The starting design was an 89-residue minibinder that lay with its fourth helix across several strands of a bacterial glycine cleavage system H protein. The structures and all effects on binding described here were computed, so they are plausible estimates and not measurements.

Target: MSASTVRVGRYELAVDRLYDPEHHLWVLPVSDTRVRLGFDPLGVEVNGTLAQLVLAPVGTVVRRGEPFGSLEAAKFVGPLVAPVSGRVVAHNPLAVGDPAQVEQDPFGAGWLVELEVTAFPAERAYLLEGAERIVPWFRGRVEAYRRQGVLAE

Starting design: DLEEFIRSAPPARIAQALYRDGYLEDEEFYREAERILQEMIRETEDELERARLEFDLQLLRVLWRMYIRRRGGYPFPFYESYMRRRRRR

Modelled complex:
Amino acid sequence: MSASTVRVGRYELAVDRLYDPEHHLWVLPVSDTRVRLGFDPLGVEVNGTLAQLVLAPVGTVVRRGEPFGSLEAAKFVGPLVAPVSGRVVAHNPLAVGDPAQVEQDPFGAGWLVELEVTAFPAERAYLLEGAERIVPWFRGRVEAYRRQGVLAE
Amino acid sequence: DLEEFIRSAPPARIAQALYRDGYLEDEEFYREAERILQEMIRETEDELERARLEFDLQLLRVLWRMYIRRRGGYPFPFYESYMRRRRRR
């Protein structure tokens, strides 16, 4: 795990997966046809304490840009927007039953859903891949959010 | 007719359709949609269909609160992507 992470300021950032730069969701291929989704730590912080997380039922088909869930947190209320198209094939029971794991371990135990992807080869182009793309983006977002006053510090 | 629209739409897709069609910019329409979904949830005996309607109800509530926060000038970066899709026509 440590070999695939990079420290950016006070954040530990996994670079072994792809990132939706608009929604702070990571996309981790788990097989040729399945991806796992979760929040990055900046997304977790900007959301604030989770009050309610509701995920689209297993079997739901979503297109990139459509909601795969909804989130109510201290600082964010809104849809969870699918970074890639697919069918919801699994929920993380910890995400619903123990939202602290989403906040404390967003790269591991705090994952949200798995999708069976339908257009991933093409949609991969919308995501950031590789540390050389991910790290500068994440650093820029930290600075921008700090200037906007949306970070805890 | 709002009720007929809601009852004819596929479960799990109702809140998104209402948002896309502009129904969630009017509190009266929002409250009526909420009431109708609650009624459908109470009427439905099929477990999967109820789960889909419950997802719609929660998403509807979240989209309404997001709209209210946006109108109040709340600067939250995540809202821009979703709001841009609606406004960049």

From that helix, Phe55, Leu59, Val62, Leu63 and Met66 covered a largely nonpolar stretch of the target running from Pro57 past Pro67 to Val77 and Pro79. On one side, binder Arg13 and Gln16 met target Glu66. On the other, a loop and the fifth helix gathered around target Phe76. Each round began from the baseline, the best design up to that point.

Round 1 combined V62A, L63Q, R69F and R85S. Val62 had rested on target Ser70, Val77 and Gly78, Leu63 on target Pro79, Arg69 on target Val77, and Arg85 had hydrogen-bonded to the target backbone at Gly65. With these applied, predicted binding was greatly reduced. Ala62 reached only target Gly78, and the other new side chains held no steady contact. Lost nonpolar packing was a likely cause, though no single replacement could be blamed.

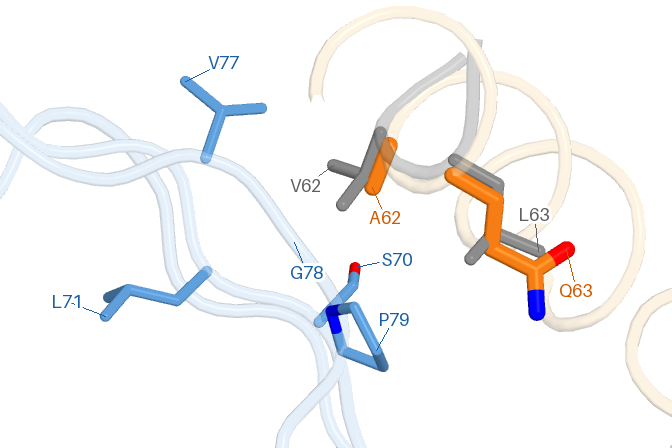
V62A and L63Q near target Ser70, Val77, Gly78 and Pro79, with old side chains gray, new ones orange and target residues blue. These views use one predicted model apiece and draw its polar contacts as dashes; the text follows the consensus of the predictions, so the two can differ.

Round 2 tried L59Y alone, at a leucine that lay against target Pro67 and Pro79. After this replacement, the binder was predicted to bind far more loosely. It could not be placed on the target with confidence, so there were no new contacts to read. The space by the prolines probably suited leucine better than a long, rigid ring with a hydroxyl.

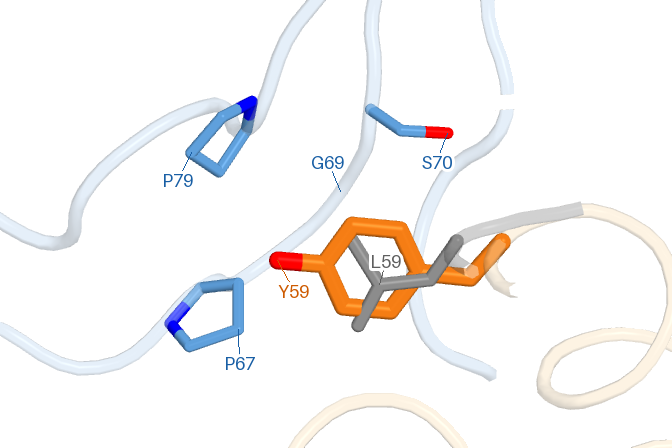
L59Y beside target Pro67, Gly69, Ser70 and Pro79.

Round 3 made V62Q, at the valine seated on target Ser70, Val77 and Gly78. The predicted effect was strongly unfavorable for binding. Again no reliable pose emerged. Together with the earlier alanine, this suggested a shallow site needing a compact nonpolar group, where a longer amide would crowd the interface and find few partners.

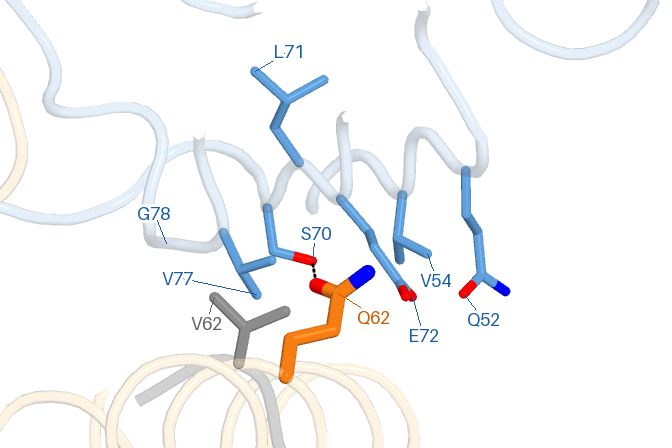
V62Q with target Ser70, Glu72, Val77 and Gly78.

Round 4 introduced Q16W in the second helix, where glutamine had touched target Glu66 and Pro67. In this variant, the modelled interaction was strengthened, and it became the baseline. Trp16 kept those neighbors and also reached target Pro79, so its broad ring probably extended the nonpolar cover over the prolines. Farther off, binder Pro77 gained target Val150, while binder Ser81 lost a hydrogen bond to target His23.

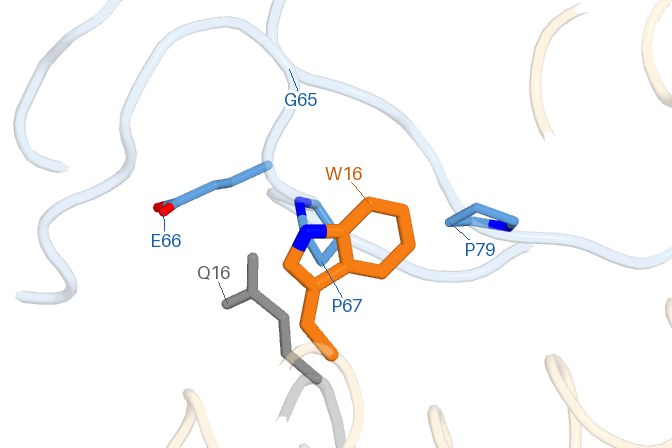
Q16W beside target Glu66, Pro67 and Pro79.

Round 5 brought R13K, E28G, F76N and S81R. Arg13 had formed a salt bridge with target Glu66 and a hydrogen bond to the target's Val61 backbone, while Glu28 had no steady contact. Binder Phe76 had leaned on target Val46 and Phe76, and Ser81 only grazed target Glu22 and His23. With these applied, predicted binding was enhanced, and all four were carried forward.

Lys13 kept arginine's interactions, and Gly28 stayed off the interface. Asn76 still touched target Phe76 and added hydrogen bonds to the backbone of target Val46 and Lys75. Arg81 lay along target Glu22 and His23, bonding to the glutamate's backbone. These backbone bonds may have anchored this end of the binder, but the credit belonged to the group.

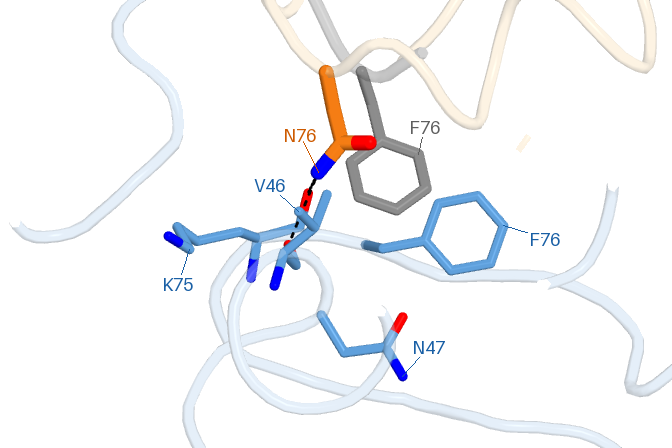
F76N among target Val46, Asn47, Lys75 and Phe76.

Round 6 combined L63F, Y74R, N76K and F78H. Leu63 had touched target Pro79, Tyr74 the target's Ala74 backbone and Lys75, and Asn76 had made the bonds just described. Phe78 had nestled among target His24, Gly43, Val46, Phe76 and Tyr145. After these replacements, the binder was expected to bind more loosely. Phe63 still met target Pro79, but Arg74, Lys76 and His78 had no lasting contacts. Positive charges near target Lys75 and a more polar ring at position 78 could each have helped release this region.

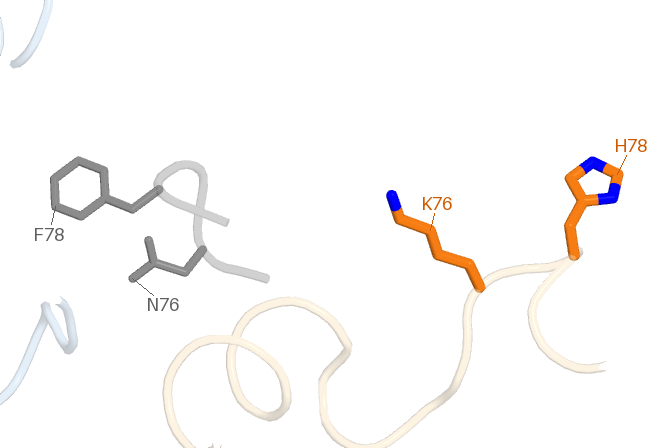
F78H and N76K, with the old binder laid onto the new pose and no target residue close enough to draw.

Round 7 made W16E, E47P, R81S and Y82F. Trp16 had covered target Glu66, Pro67 and Pro79, and Glu47 had no steady partner. Arg81 had lain on target Glu22 and His23, and Tyr82 on target Phe76 and Pro79. The computed effect was unfavorable for binding. Glu16 lost target Pro79 and put a negative charge beside target Glu66, a plausible source of repulsion. Ser81 kept only a hydrogen bond to target Glu22, Phe82 moved onto target Pro67, Pro79 and Val81, and Pro47 remained out of contact.

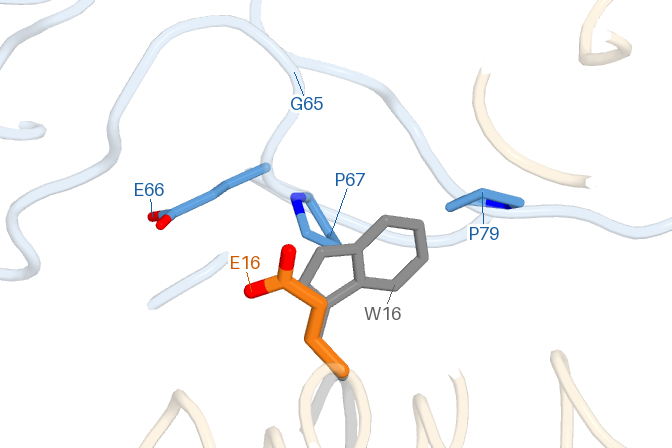
W16E beside target Glu66, Pro67 and Pro79.

Round 8 joined A12V, L59Y, V62N and Y82F. Ala12 had only brushed target Thr60, and Tyr82 sat as before. Leu59 lay on the target prolines, and Val62 on target Ser70, Glu72, Val77 and Gly78. In this variant, the predicted interaction was severely weakened, with no trustworthy pose. L59Y had done as much alone and may have sufficed, although Asn62 also put an amide where glutamine had fared badly.

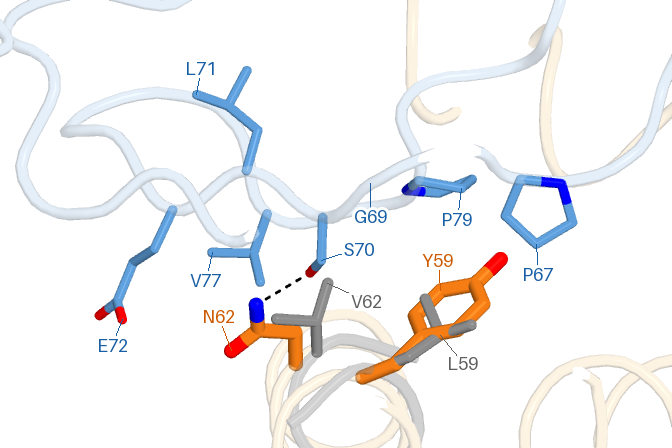
V62N and L59Y with target Pro67, Ser70, Val77 and Pro79.

Round 9 tested L63K, at the leucine resting on target Pro79. With it applied, computed binding was much reduced. Lys63 hardly reached the proline, binder Trp16 lost it too, and binder Asn76 and Pro77 let go of target Val46. A charge at this nonpolar patch probably disturbed packing well beyond its own position.

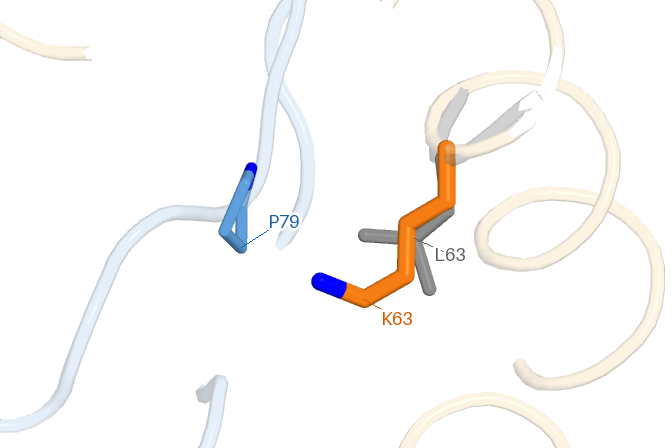
L63K beside target Pro79.

Round 10 combined R52I, Q58K, R65Y and F78W. Arg52 had touched target Pro57 and Gln58 target Val54, Arg65 had paired with target Glu72, and Phe78 had filled its niche by target Val46 and Phe76. After these replacements, the binder was predicted to bind much more loosely. Ile52 and Lys58 kept the old neighbors, but Tyr65 made no steady contact, and Trp78 left the niche for target Val77. The missing salt bridge and an oversized ring were both reasonable suspects.

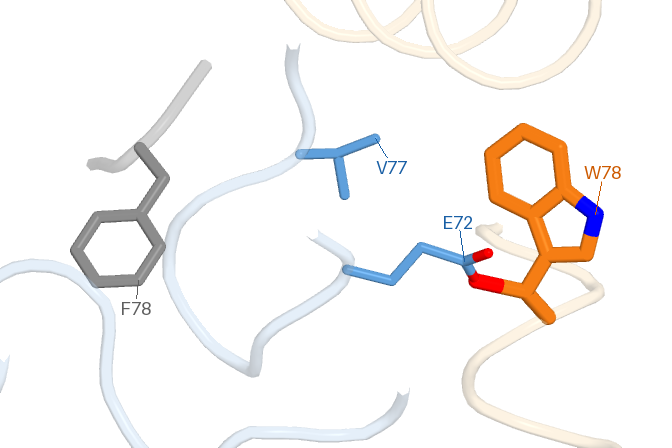
F78W with target Glu72 and Val77, the old binder laid onto the new pose.

Round 11 made R65K, at the arginine paired with target Glu72. The predicted effect was roughly neutral for binding, and the baseline kept arginine. Lys65 retained the salt bridge and lay against target Glu72 and Val77. A flexible positive side chain seemed to matter more than its exact shape.

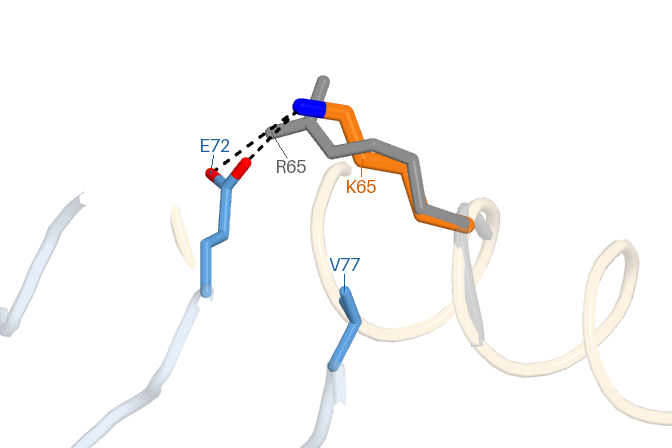
R65K beside target Glu72 and Val77.

Round 12 tried Q58N, shortening the side chain that touched target Val54. In this variant, the modelled interaction was essentially preserved, and the baseline stood. Asn58 stayed on the valine and added a hydrogen bond to target Ser70. That bond brought no clear gain, perhaps because it only replaced one with water.

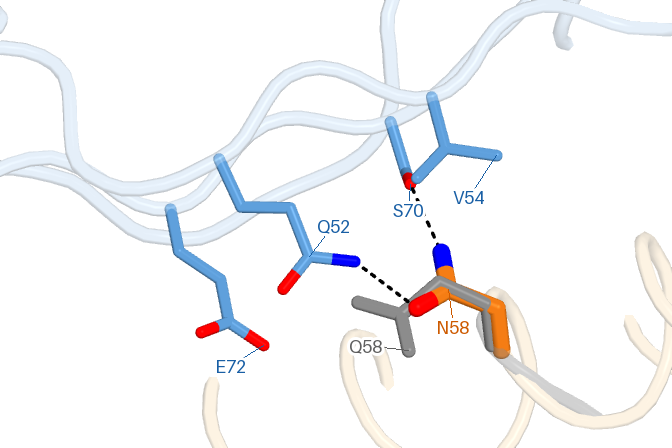
Q58N among target Gln52, Val54 and Ser70.

Round 13 brought R52V, F55L, P77L and Y82H. Arg52 had touched target Pro57, and Phe55 had spanned target Leu55, Ala56, Pro57, Phe68 and Gly69. Binder Pro77 had met target Val46, Tyr145 and Val150, and Tyr82 target Phe76 and Pro79. With these applied, predicted binding was sharply reduced. Val52 kept its neighbor, but Leu55 retained only target Ala56, Leu77 only target Val150, and His82 nothing steady. Thinner packing at both ends of the interface probably explained the drop.

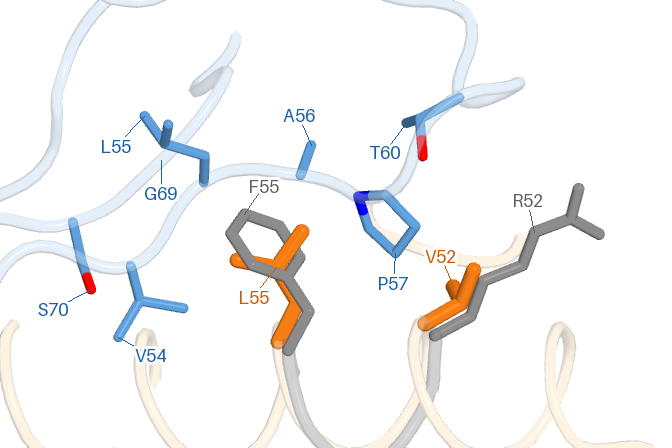
F55L and R52V near target Leu55, Ala56, Pro57 and Gly69.

Round 14 combined Q58Y, Y74I, F78Y and Y82E. Gln58 had touched target Val54 and Tyr74 target Ala74 and Lys75, while Phe78 and Tyr82 both met target Phe76. After these replacements, the binder was predicted to bind more loosely. Tyr58 spread onto target Gln52 and Ser70, but Ile74 lost contact and Glu82 merely grazed target His23. Tyr78 shifted toward that histidine and away from target Val46 and Tyr145, and binder Asn76 lost its backbone bonds. Those losses apparently outweighed the added packing.

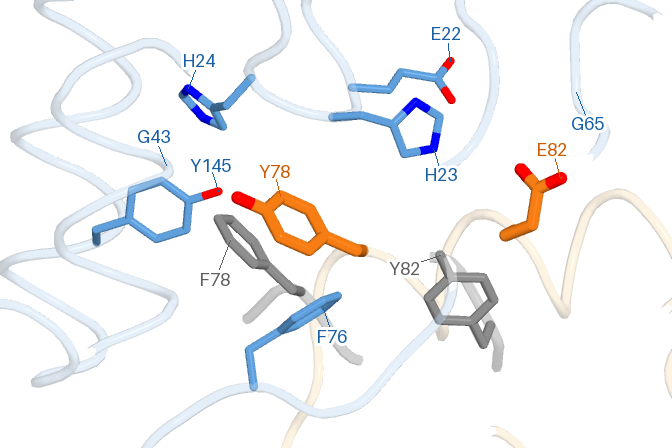
F78Y and Y82E with target His23, His24, Phe76 and Tyr145.

Round 15 made R52V, L59D, Y79N and Y82F. Arg52 had touched target Pro57, Leu59 target Pro67 and Pro79, and Tyr82 target Phe76 and Pro79. Tyr79 had rested on target Phe76 and bonded to the target's Val77 backbone. The computed effect was strongly unfavorable for binding. Asp59 left the prolines for a hydrogen bond to target Ser70, and Asn79 lost the backbone bond. Val52 held its place, and Phe82 lay on target Pro79 and Val81. A carboxylate in the nonpolar center was the likeliest cost, though it was not tested alone.

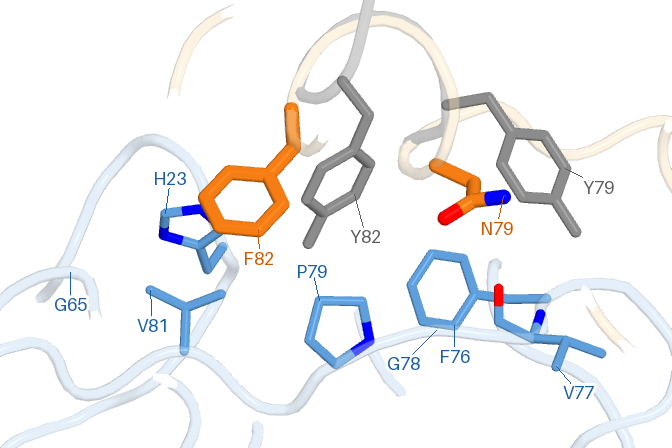
Y82F and Y79N near target Phe76, Val77, Pro79 and Val81.

The best design overall came from round 5 and carried R13K, Q16W, E28G, F76N and S81R. It was predicted to bind far better than the start, with a confidently modelled interface.

Final design: DLEEFIRSAPPAKIAWALYRDGYLEDEGFYREAERILQEMIRETEDELERARLEFDLQLLRVLWRMYIRRRGGYPNPFYERYMRRRRRR

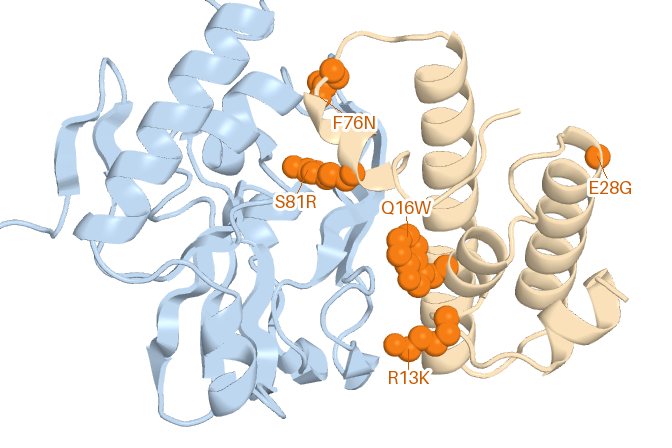
The final complex, with the target pale blue, the binder pale orange and side chains that differ from the start as orange spheres.

The predictions favored a closely fitted nonpolar center over target Pro67, Val77 and Pro79, made of binder Leu59, Val62 and Leu63 and extended by Trp16. Tyrosine at 59, glutamine at 62 and lysine at 63 were each very costly alone. On evidence from combined replacements, the predictions also favored phenylalanine at binder positions 55 and 78, Pro77 near target Val46, and tyrosines at 74, 79 and 82 around target Lys75 and Phe76.

At the rim, the preferred designs offered arginine or lysine at 13 and 65 for target Glu66 and Glu72, and either amide at 58. Asn76 and Arg81, which bonded to the target backbone, belonged to the favored set without being tested singly. The things to avoid appeared to be charge, polarity or misplaced bulk in the center, an acid beside target Glu66, and a larger or more polar ring at position 78.